# Shaping a minibinder against CBCO1

The target, CBCO1 from Archelosauria (possibly a single domain of it): KLEEFLNFRQVKTSLKEAVLLDYYGSGFWWAKERDFTHLQLSGFMAVLNFVLENISTKHMTLEDNIKELGRAMAGIGESHSEKSGGLDFFSVDQAKAIISYLKSSLFQHYKLYEYLFHSPREELVIGIDVSNLYE

The starting minibinder, 70 residues long: MSKKKEDEDELDKFWSTPVGKILRKVLIEVQENDDFSLVATLRQLMREAKEQGNPIKYKILKKKLKEFEQ

In silico complex, binder last:
């Protein structure tokens, strides 16, 4: 039971690492395939990190994270916007592609990412139960 | 007067733009998925990896799924 608890923690941590490596790695190659400039590639990777950290560090809901992405993308395709999120170097078509990419890579599986980042309490409860069940 | 109210007004204008319309559509589409199952999610990710022609990701996910199904 103790070995099962430690294995569960290892499996979950290993899954988290695999998911995060895939998230950044697949995103990088997706952007390379779309011929982004170096600035656009850097900006895209910053967006990937931004939306992920909104989950991991700020505990944002899906709705709030999408609203924050919207604020970051404000001004794309607009001349002389009064407020810009700093991503004006993307075209409208590129922004739409980025959003569609994030839908499939993150937003469609949002609860998986929440689970991977925010279930330490469940691990503690499992550990207590495992300790009680094994001698 | 609050910073949050000013930000919401700016976001309201954004939703009407071509970029904002796509993002709003994504918000609506993904919000309808209320239930979470780790096993079902991993199976969905495996299906997606297969459709994308990514056998390495598929095999990694399959291994992780078997570890959780015990």
């Amino acid at each position: 039971k103790l070995e099962e608890f430690l294995n569960f923690r290892q499996v979950k941590t290993s899954l988290k690492e695999a998911v995060l490596l895939d998230y950044y790695g697949s995103g990088f190659w997706w952007a390379k395939e779309r011929d982004f400039t170096h600035l656009q590639l850097s900006g895209f990777m910053a967006v990937l990190n931004f939306v992920l950290e909104n989950i991991s560090t700020k505990h944002m809901t899906l709705e709030d994270n999408i609203k924050e992405l919207g604020r970051a993308m404000a001004g794309i395709g607009e001349s002389h916007s009064e407020k810009s999120g700093g991503l004006d170097f993307f075209s409208v078509d590129q922004a739409k592609a980025i959003i569609s990419y994030l839908k499939s890579s993150l937003f469609q599986h949002y609860k998986l990412y929440e689970y991977l980042f925010h279930s330490p309490r469940e691990e503690l409860v499992i550990g207590i139960d495992v300790s009680n069940l094994y001698e | 007067m609050s910073k949050k109210k000013e930000d919401e007004d700016e976001l309201d204008k954004f939703w009407s733009t071509p970029v904002g319309k796509i993002l709003r559509k994504v918000l609506i589409e993904v919000q309808e998925n209320d239930d979470f199952s780790l096993v079902a999610t991993l199976r969905q990710l495996m299906r997606e990896a297969k459709e994308q022609g990514n056998p390495i990701k598929y095999k990694i996910l399959k291994k992780k799924l078997k570890e959780f199904e015990q």

The site is mostly helical. Binder helices 1 and 2 cover a surface that includes the target's Ile66, Met73 and Ile99, while helices 3 and 4 face its Leu15, His109, Leu112 and Tyr115. All structures and outcomes here are a computer model's view of the interface, not laboratory measurements. Each new design is built on the working design, the best so far, and compared with it.

## Helix 3 and the outer edges

What does changing leucine 45 to methionine, in helix 3, do? The design is predicted to bind more tightly. Leu45 rests against the target's His109, and Met45 keeps that contact while also reaching Leu112. Its longer, flexible chain probably fits this patch better. Met45 is carried forward.

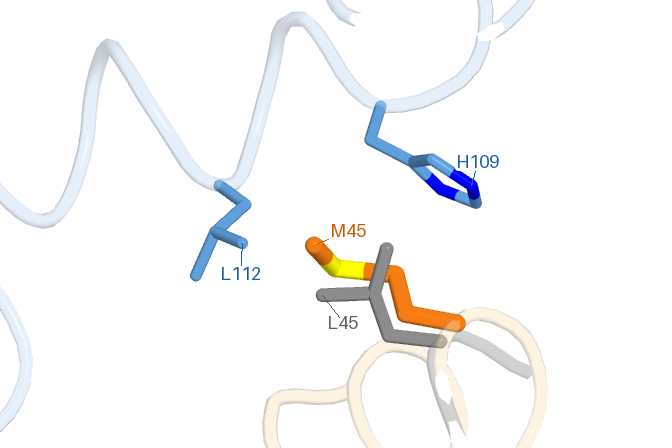
Leucine 45 (gray) to methionine (orange), with target residues His109 and Leu112 in blue. The close-ups each come from a single predicted structure, whose polar contacts are dashed; a bond that most other predictions lack is treated as absent in the text.

What follows from aspartate 7 to serine, in the N-terminal loop, together with glutamine 52 to lysine, in helix 3? Predicted affinity decreases, and both are dropped. Ser7 hydrogen-bonds to the target's Arg71, which Asp7 only grazes, and neither residue at 52 has a lasting contact. However, the binder shifts: its Phe36 leaves the target's Leu112 and Tyr115, and its Lys64 loses a hydrogen bond to target Ser14. These losses may outweigh the new bond.

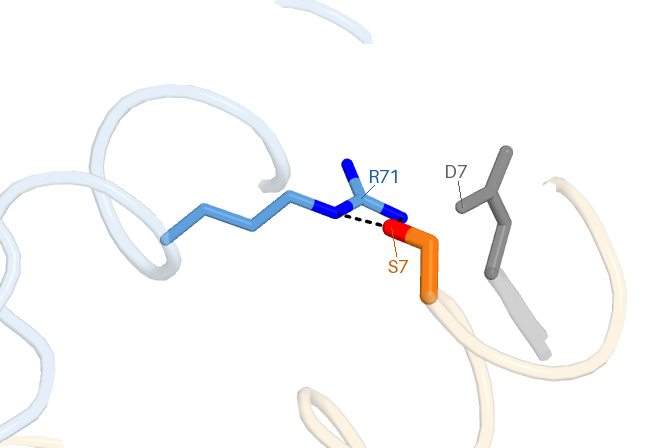
Aspartate 7 to serine, beside the target's Arg71.

How does the binder fare with glutamine 44 to leucine, in helix 3, and isoleucine 60 to leucine, in helix 4? It is expected to be a stronger binder, so both replacements stay. Position 44 loosens its contact with the target's His109, while position 60 goes from brushing target Ala18 to lying against Leu15. That hydrophobic contact is a plausible gain, but the pose also moves, and neither replacement can be credited alone.

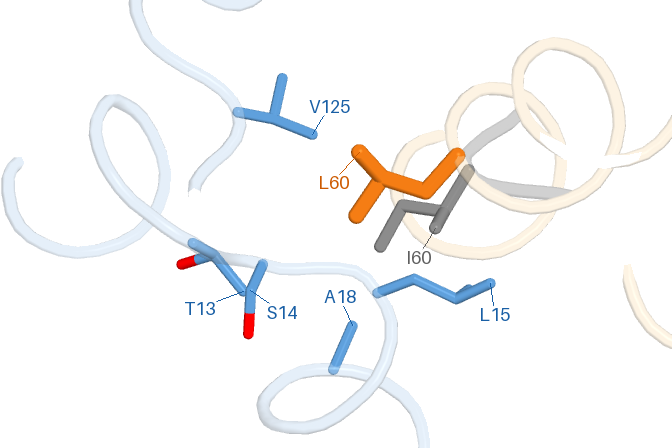
Isoleucine 60 to leucine near target Leu15 and Ala18, with the old binder overlaid on the new pose.

What about threonine 41 to phenylalanine, in helix 3, with asparagine 54 to arginine in the following loop? The pair is predicted to weaken binding greatly and is discarded. Thr41 sits against the target's His109 and Leu112, whereas Asn54 hardly meets target Asp22. The variant cannot be placed reliably, so its contacts are unknown. A ring at 41 may simply need more room than there is.

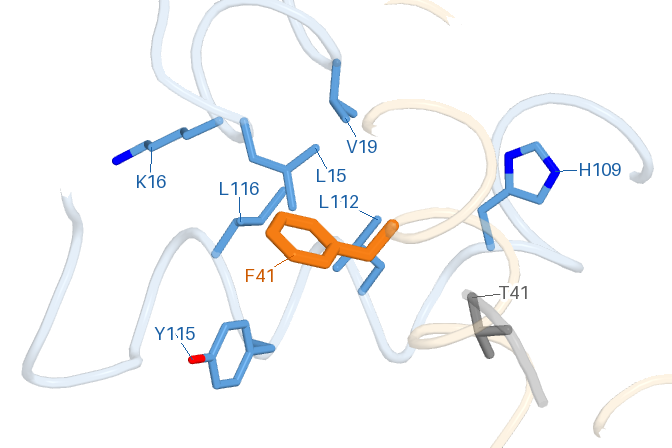
Threonine 41 to phenylalanine, overlaid on the earlier pose near target His109, Leu112 and Tyr115.

## The central loop and its flanking helices

Does it matter if the central loop takes phenylalanine 36 to tyrosine and helix 3 takes leucine 38 to isoleucine? Predicted affinity is about the same, and the working design stands. Tyr36 settles against the target's Lys111, which Phe36 only skims, and Ile38 covers target Leu112 and Tyr115 just as leucine does. These conservative replacements seem to preserve the local fit.

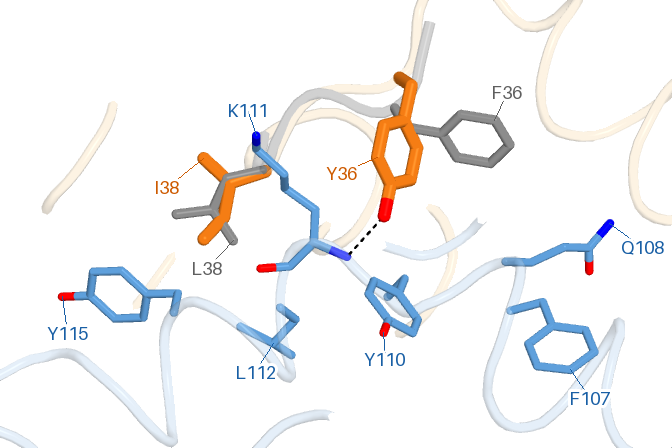
Leucine 38 to isoleucine and phenylalanine 36 to tyrosine, near target Lys111, Leu112 and Tyr115.

What is the effect of valine 30 to alanine, in helix 2, combined with methionine 45 to leucine? They are expected to reduce affinity sharply, and neither is kept. Ala30 still touches the target's Leu62 but no longer reaches Ile66. Leu45 retains target His109 and Leu112 but lacks the contact that Met45 now makes with the target's Val19. Both replacements thin the hydrophobic packing, and one undoes an earlier gain, so both may contribute.

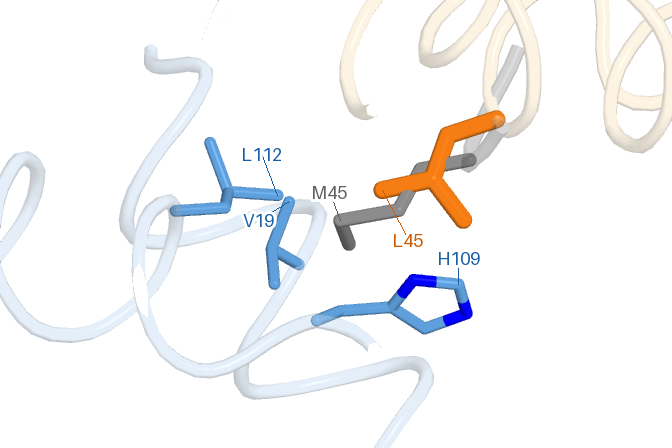
Methionine 45 to leucine, with target Val19, His109 and Leu112.

## The N-terminus and helix 1

What comes of lysine 3 to threonine, in the N-terminal loop? Predicted binding is essentially unchanged, and Lys3 stays. Neither side chain has a steady partner on the target, which probably explains the indifference.

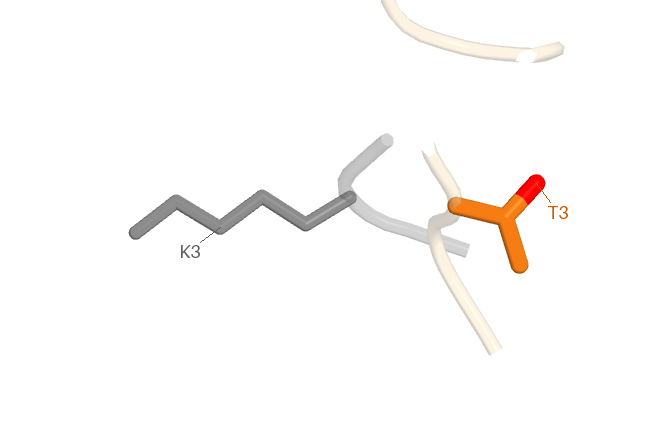
Lysine 3 to threonine, with the old binder overlaid on the new pose and no target residue near enough to draw.

And glutamate 10 to arginine with leucine 11 to arginine, both in helix 1? Affinity is expected to stay about level, and the pair is not adopted. Glu10 lies against the target's Lys83, while Arg10 finds no regular partner. Leu11 covers target Lys67, Gly70 and Arg71, whereas Arg11 puts a positive charge near Arg71. Binder Phe14 also loses target Met73. These changes look unfavorable, so the contacts do not explain the result.

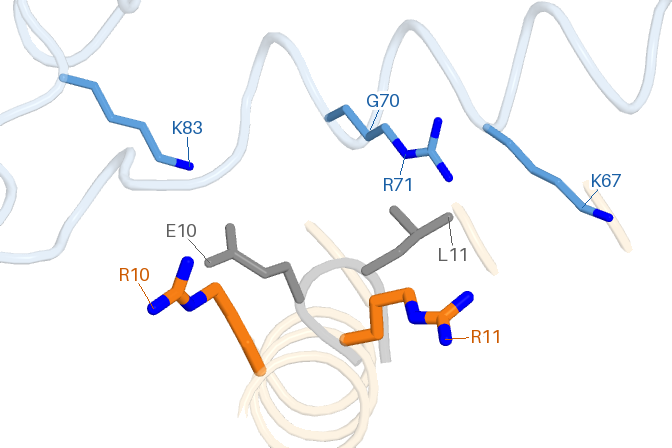
Leucine 11 to arginine and glutamate 10 to arginine, with target Lys67, Gly70, Arg71 and Lys83.

## The surfaces around target Ile66 and Tyr115

How do leucine 27 to valine, in helix 2, and phenylalanine 68 to arginine, in helix 4, compare with the working design? They are predicted to bind about equally well, so nothing is carried forward. Val27 keeps the target's Ile66 but gives up Glu63 and Lys67, and Arg68 only brushes target Tyr115, where Phe68 rests. New contacts from neighboring helix 2 residues to target Ile99 and Phe107 may compensate.

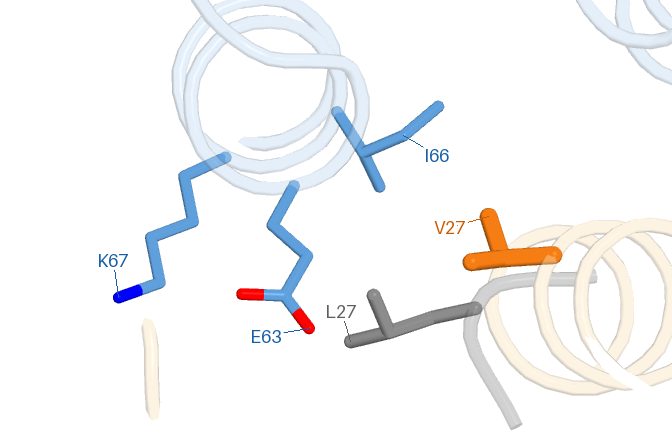
Leucine 27 to valine, with target Glu63, Ile66 and Lys67.

What happens with leucine 38 to tryptophan, in helix 3, and isoleucine 56 to valine, in helix 4? This design is expected to be a much weaker binder and is set aside. Trp38 meets the same target residues as leucine, Leu112 and Tyr115, and position 56 remains marginal. Contacts along helix 2 rearrange, with binder Val26 losing target Phe107 and binder Val30 losing target Ile66. Since isoleucine is tolerated at 38, tryptophan's bulk is a reasonable suspect, though it is not tested alone.

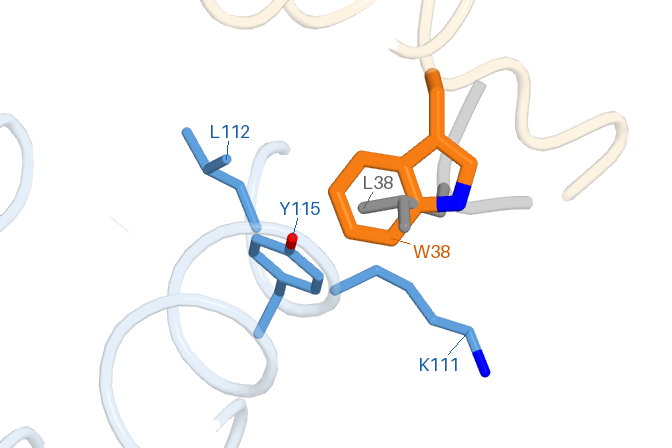
Leucine 38 to tryptophan, with target Lys111, Leu112 and Tyr115.

Where does lysine 64 to tyrosine, in helix 4, lead? The design is predicted to bind more weakly, so Lys64 remains. Lysine lies across the target's Leu15 and Tyr115. Tyrosine leaves Tyr115, hydrogen-bonds to the target backbone at Thr13 and Ser14, and touches Ser14, Leu15, Ala18 and Ile126. The binder shifts, and helix 2 loses contacts with target Ile66, Ile76 and Phe107 while gaining others. The local gains may come at the expense of the overall fit.

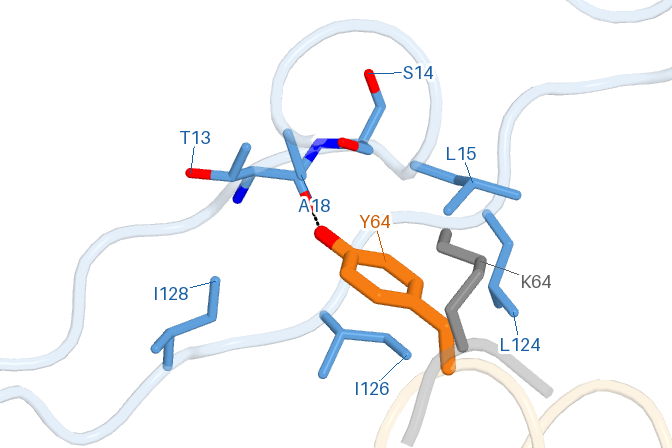
Lysine 64 to tyrosine near target Thr13, Ser14, Leu15, Ala18 and Ile126, with the old binder overlaid on the new pose.

What do glutamine 31 to methionine, in helix 2, and threonine 41 to serine, in helix 3, bring? They are expected to enhance affinity, and both join the working design. Gln31 leans on the target's Glu63, whereas Met31 finds the hydrophobic Leu62. Ser41 stays against target His109 and Leu112 and adds hydrogen bonds to His109 and the backbone of Gln108. Losing threonine's methyl group may let the hydroxyl sit better, although either replacement could supply the gain.

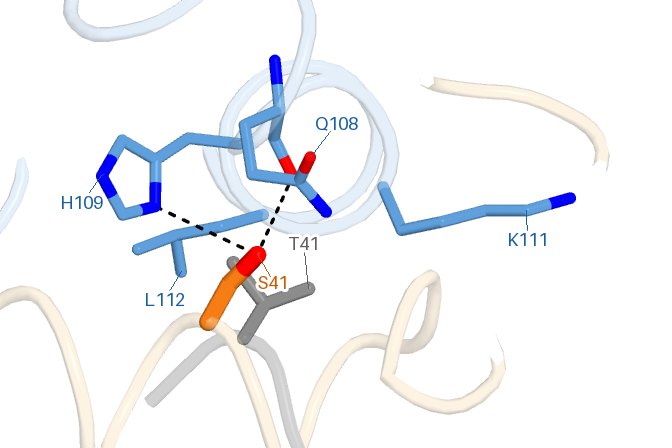
Threonine 41 to serine, with target Gln108, His109, Lys111 and Leu112.

## The patches at target Ile99 and Leu15

How does helix 2 respond to valine 26 to tyrosine plus leucine 27 to isoleucine? Predicted affinity decreases steeply, and the pair is rejected. Val26 nestles among the target's Ile99, Lys103 and Phe107, while Tyr26 keeps Ile99 but trades the others for Lys96 and Ser100. Ile27 holds target Ile66 and gains Ile99, but loses Leu62 and Glu63. Binder Leu23 also loses target Leu69. Valine is tolerated at 27 in an earlier pair, which makes the large ring at 26 the likelier cause.

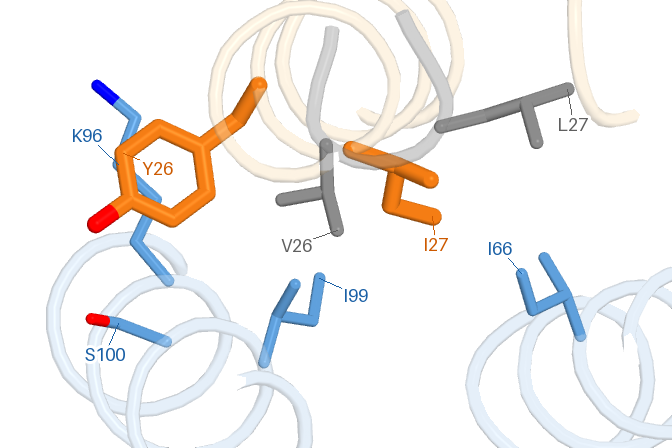
Valine 26 to tyrosine and leucine 27 to isoleucine near target Ile66, Lys96, Ile99 and Ser100, with the old binder overlaid on the new pose.

What results from serine 41 to leucine, in helix 3, alongside leucine 60 to tyrosine, in helix 4? The design is predicted to bind far more weakly and is abandoned. No dependable pose emerges. Leucine lacks the hydroxyl that Ser41 can offer target Gln108 and His109, and tyrosine may crowd target Thr13 and Leu15, where Leu60 sits. Both designs that enlarge position 41 fare badly, suggesting a tight space, though each carries a second replacement.

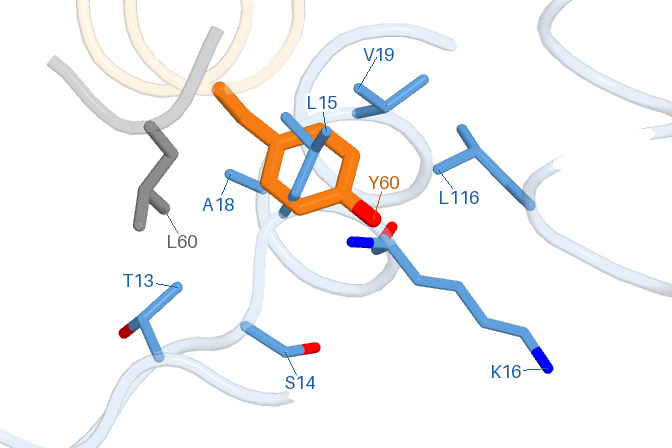
Leucine 60 to tyrosine, overlaid on the earlier pose near target Thr13, Leu15 and Ala18.

What should be expected from glutamate 6 to valine, in the N-terminal loop, and isoleucine 22 to tyrosine, in helix 2? Together they are predicted to strengthen binding, and both are kept. Glu6 has no stable contact, but Val6 tucks against the target's Arg71, Ala74 and Ser84 and makes a backbone hydrogen bond to Arg71. Tyr22 preserves isoleucine's contacts with target Lys96 and Ile99 and adds a hydrogen bond to Ser100. Binder Glu8 also gains a salt bridge to target Lys67. An anchored loop and a well-placed hydroxyl may both help.

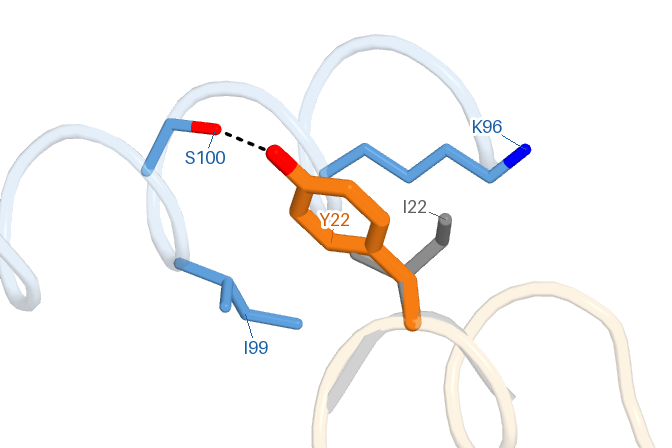
Isoleucine 22 to tyrosine, with target Lys96, Ile99 and Ser100.

How does leucine 42 to phenylalanine, in helix 3, turn out? Predicted affinity hardly moves, so Leu42 is retained. Leucine touches the target's Leu112, and the ring extends to Leu15 and Tyr115 as well. Meanwhile, hydrogen bonds from binder Ser41 to the target's Gln108 backbone and from binder Lys64 to target Tyr115 disappear. The gains and losses appear to cancel.

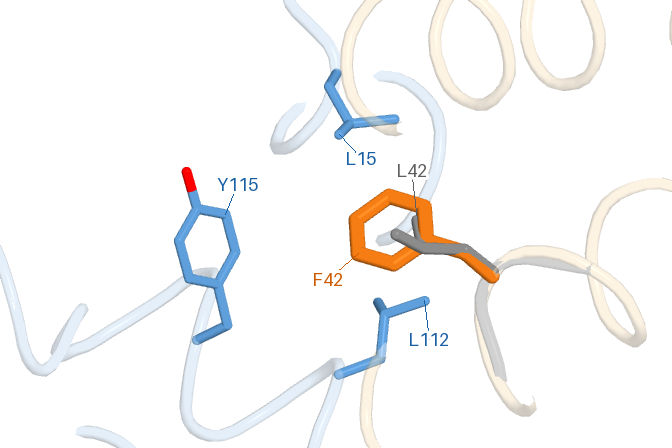
Leucine 42 to phenylalanine, with target Leu15, Leu112 and Tyr115.

What about leucine 23 to threonine, in helix 2, with leucine 60 to valine, in helix 4? The pair is expected to reduce affinity and is not kept. Leu23 fits against the target's Ile66, Leu69 and Ile99, whereas the smaller, polar Thr23 only grazes Ile66 and Ile99. Val60 keeps target Leu15 and exchanges Thr13 for Leu124 and Ile126. Binder Val6 also loses much of its hold. Poorer hydrophobic packing at 23 is a plausible cause, but its share cannot be separated.

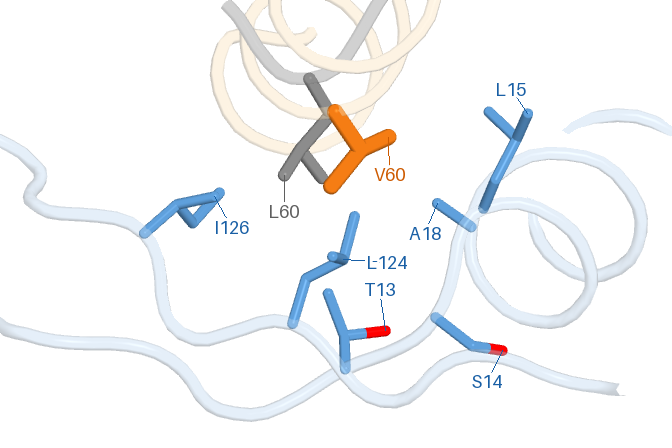
Leucine 60 to valine, near target Thr13, Leu15, Leu124 and Ile126.

## The whole interface

The best design overall is: MSKKKVDEDELDKFWSTPVGKYLRKVLIEVMENDDFSLVASLRLMMREAKEQGNPIKYKLLKKKLKEFEQ

It carries Val6, Tyr22, Met31, Ser41, Leu44, Met45 and Leu60. Its interface is modelled with confidence, and it is predicted to bind far more tightly than the starting design.

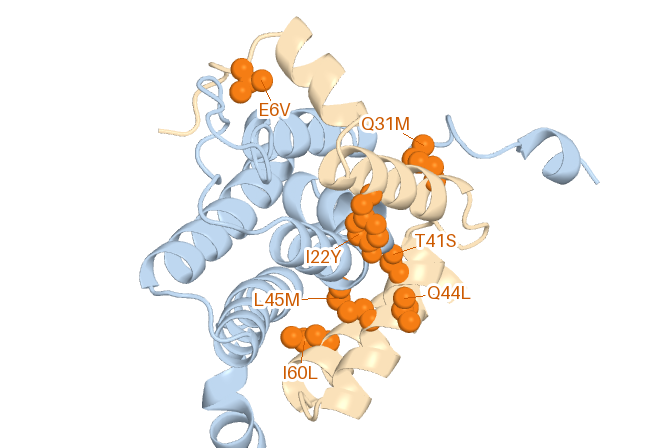
The final complex, with the target in pale blue, the binder in pale orange and the side chains that differ from the start as orange spheres.

The predictions favor moderately sized hydrophobic side chains along helix 2. Binder Leu23, Val26, Leu27, Val30 and Met31 cover the target's Leu62, Ile66, Leu69, Ile99 and Phe107. At the edges of this patch, they favor the pairing of binder Tyr22, whose hydroxyl can reach target Ser100, with binder Val6 against target Arg71.

On the other half of the site, they favor a small hydrogen-bonding residue at binder position 41, methionine at 45, and leucine or isoleucine at 38, grouped around target His109, Leu112 and Tyr115. In helix 4, Leu60 and Lys64 suit the surface at target Leu15.

The predictions argue against bulky residues at binder positions 26, 38, 41 and 60, tyrosine at 64, and smaller residues at 23 and 30. Of these warnings, only the one at 64 rests on a lone replacement. Extra contacts seem to help only when the rest of the interface can accommodate them.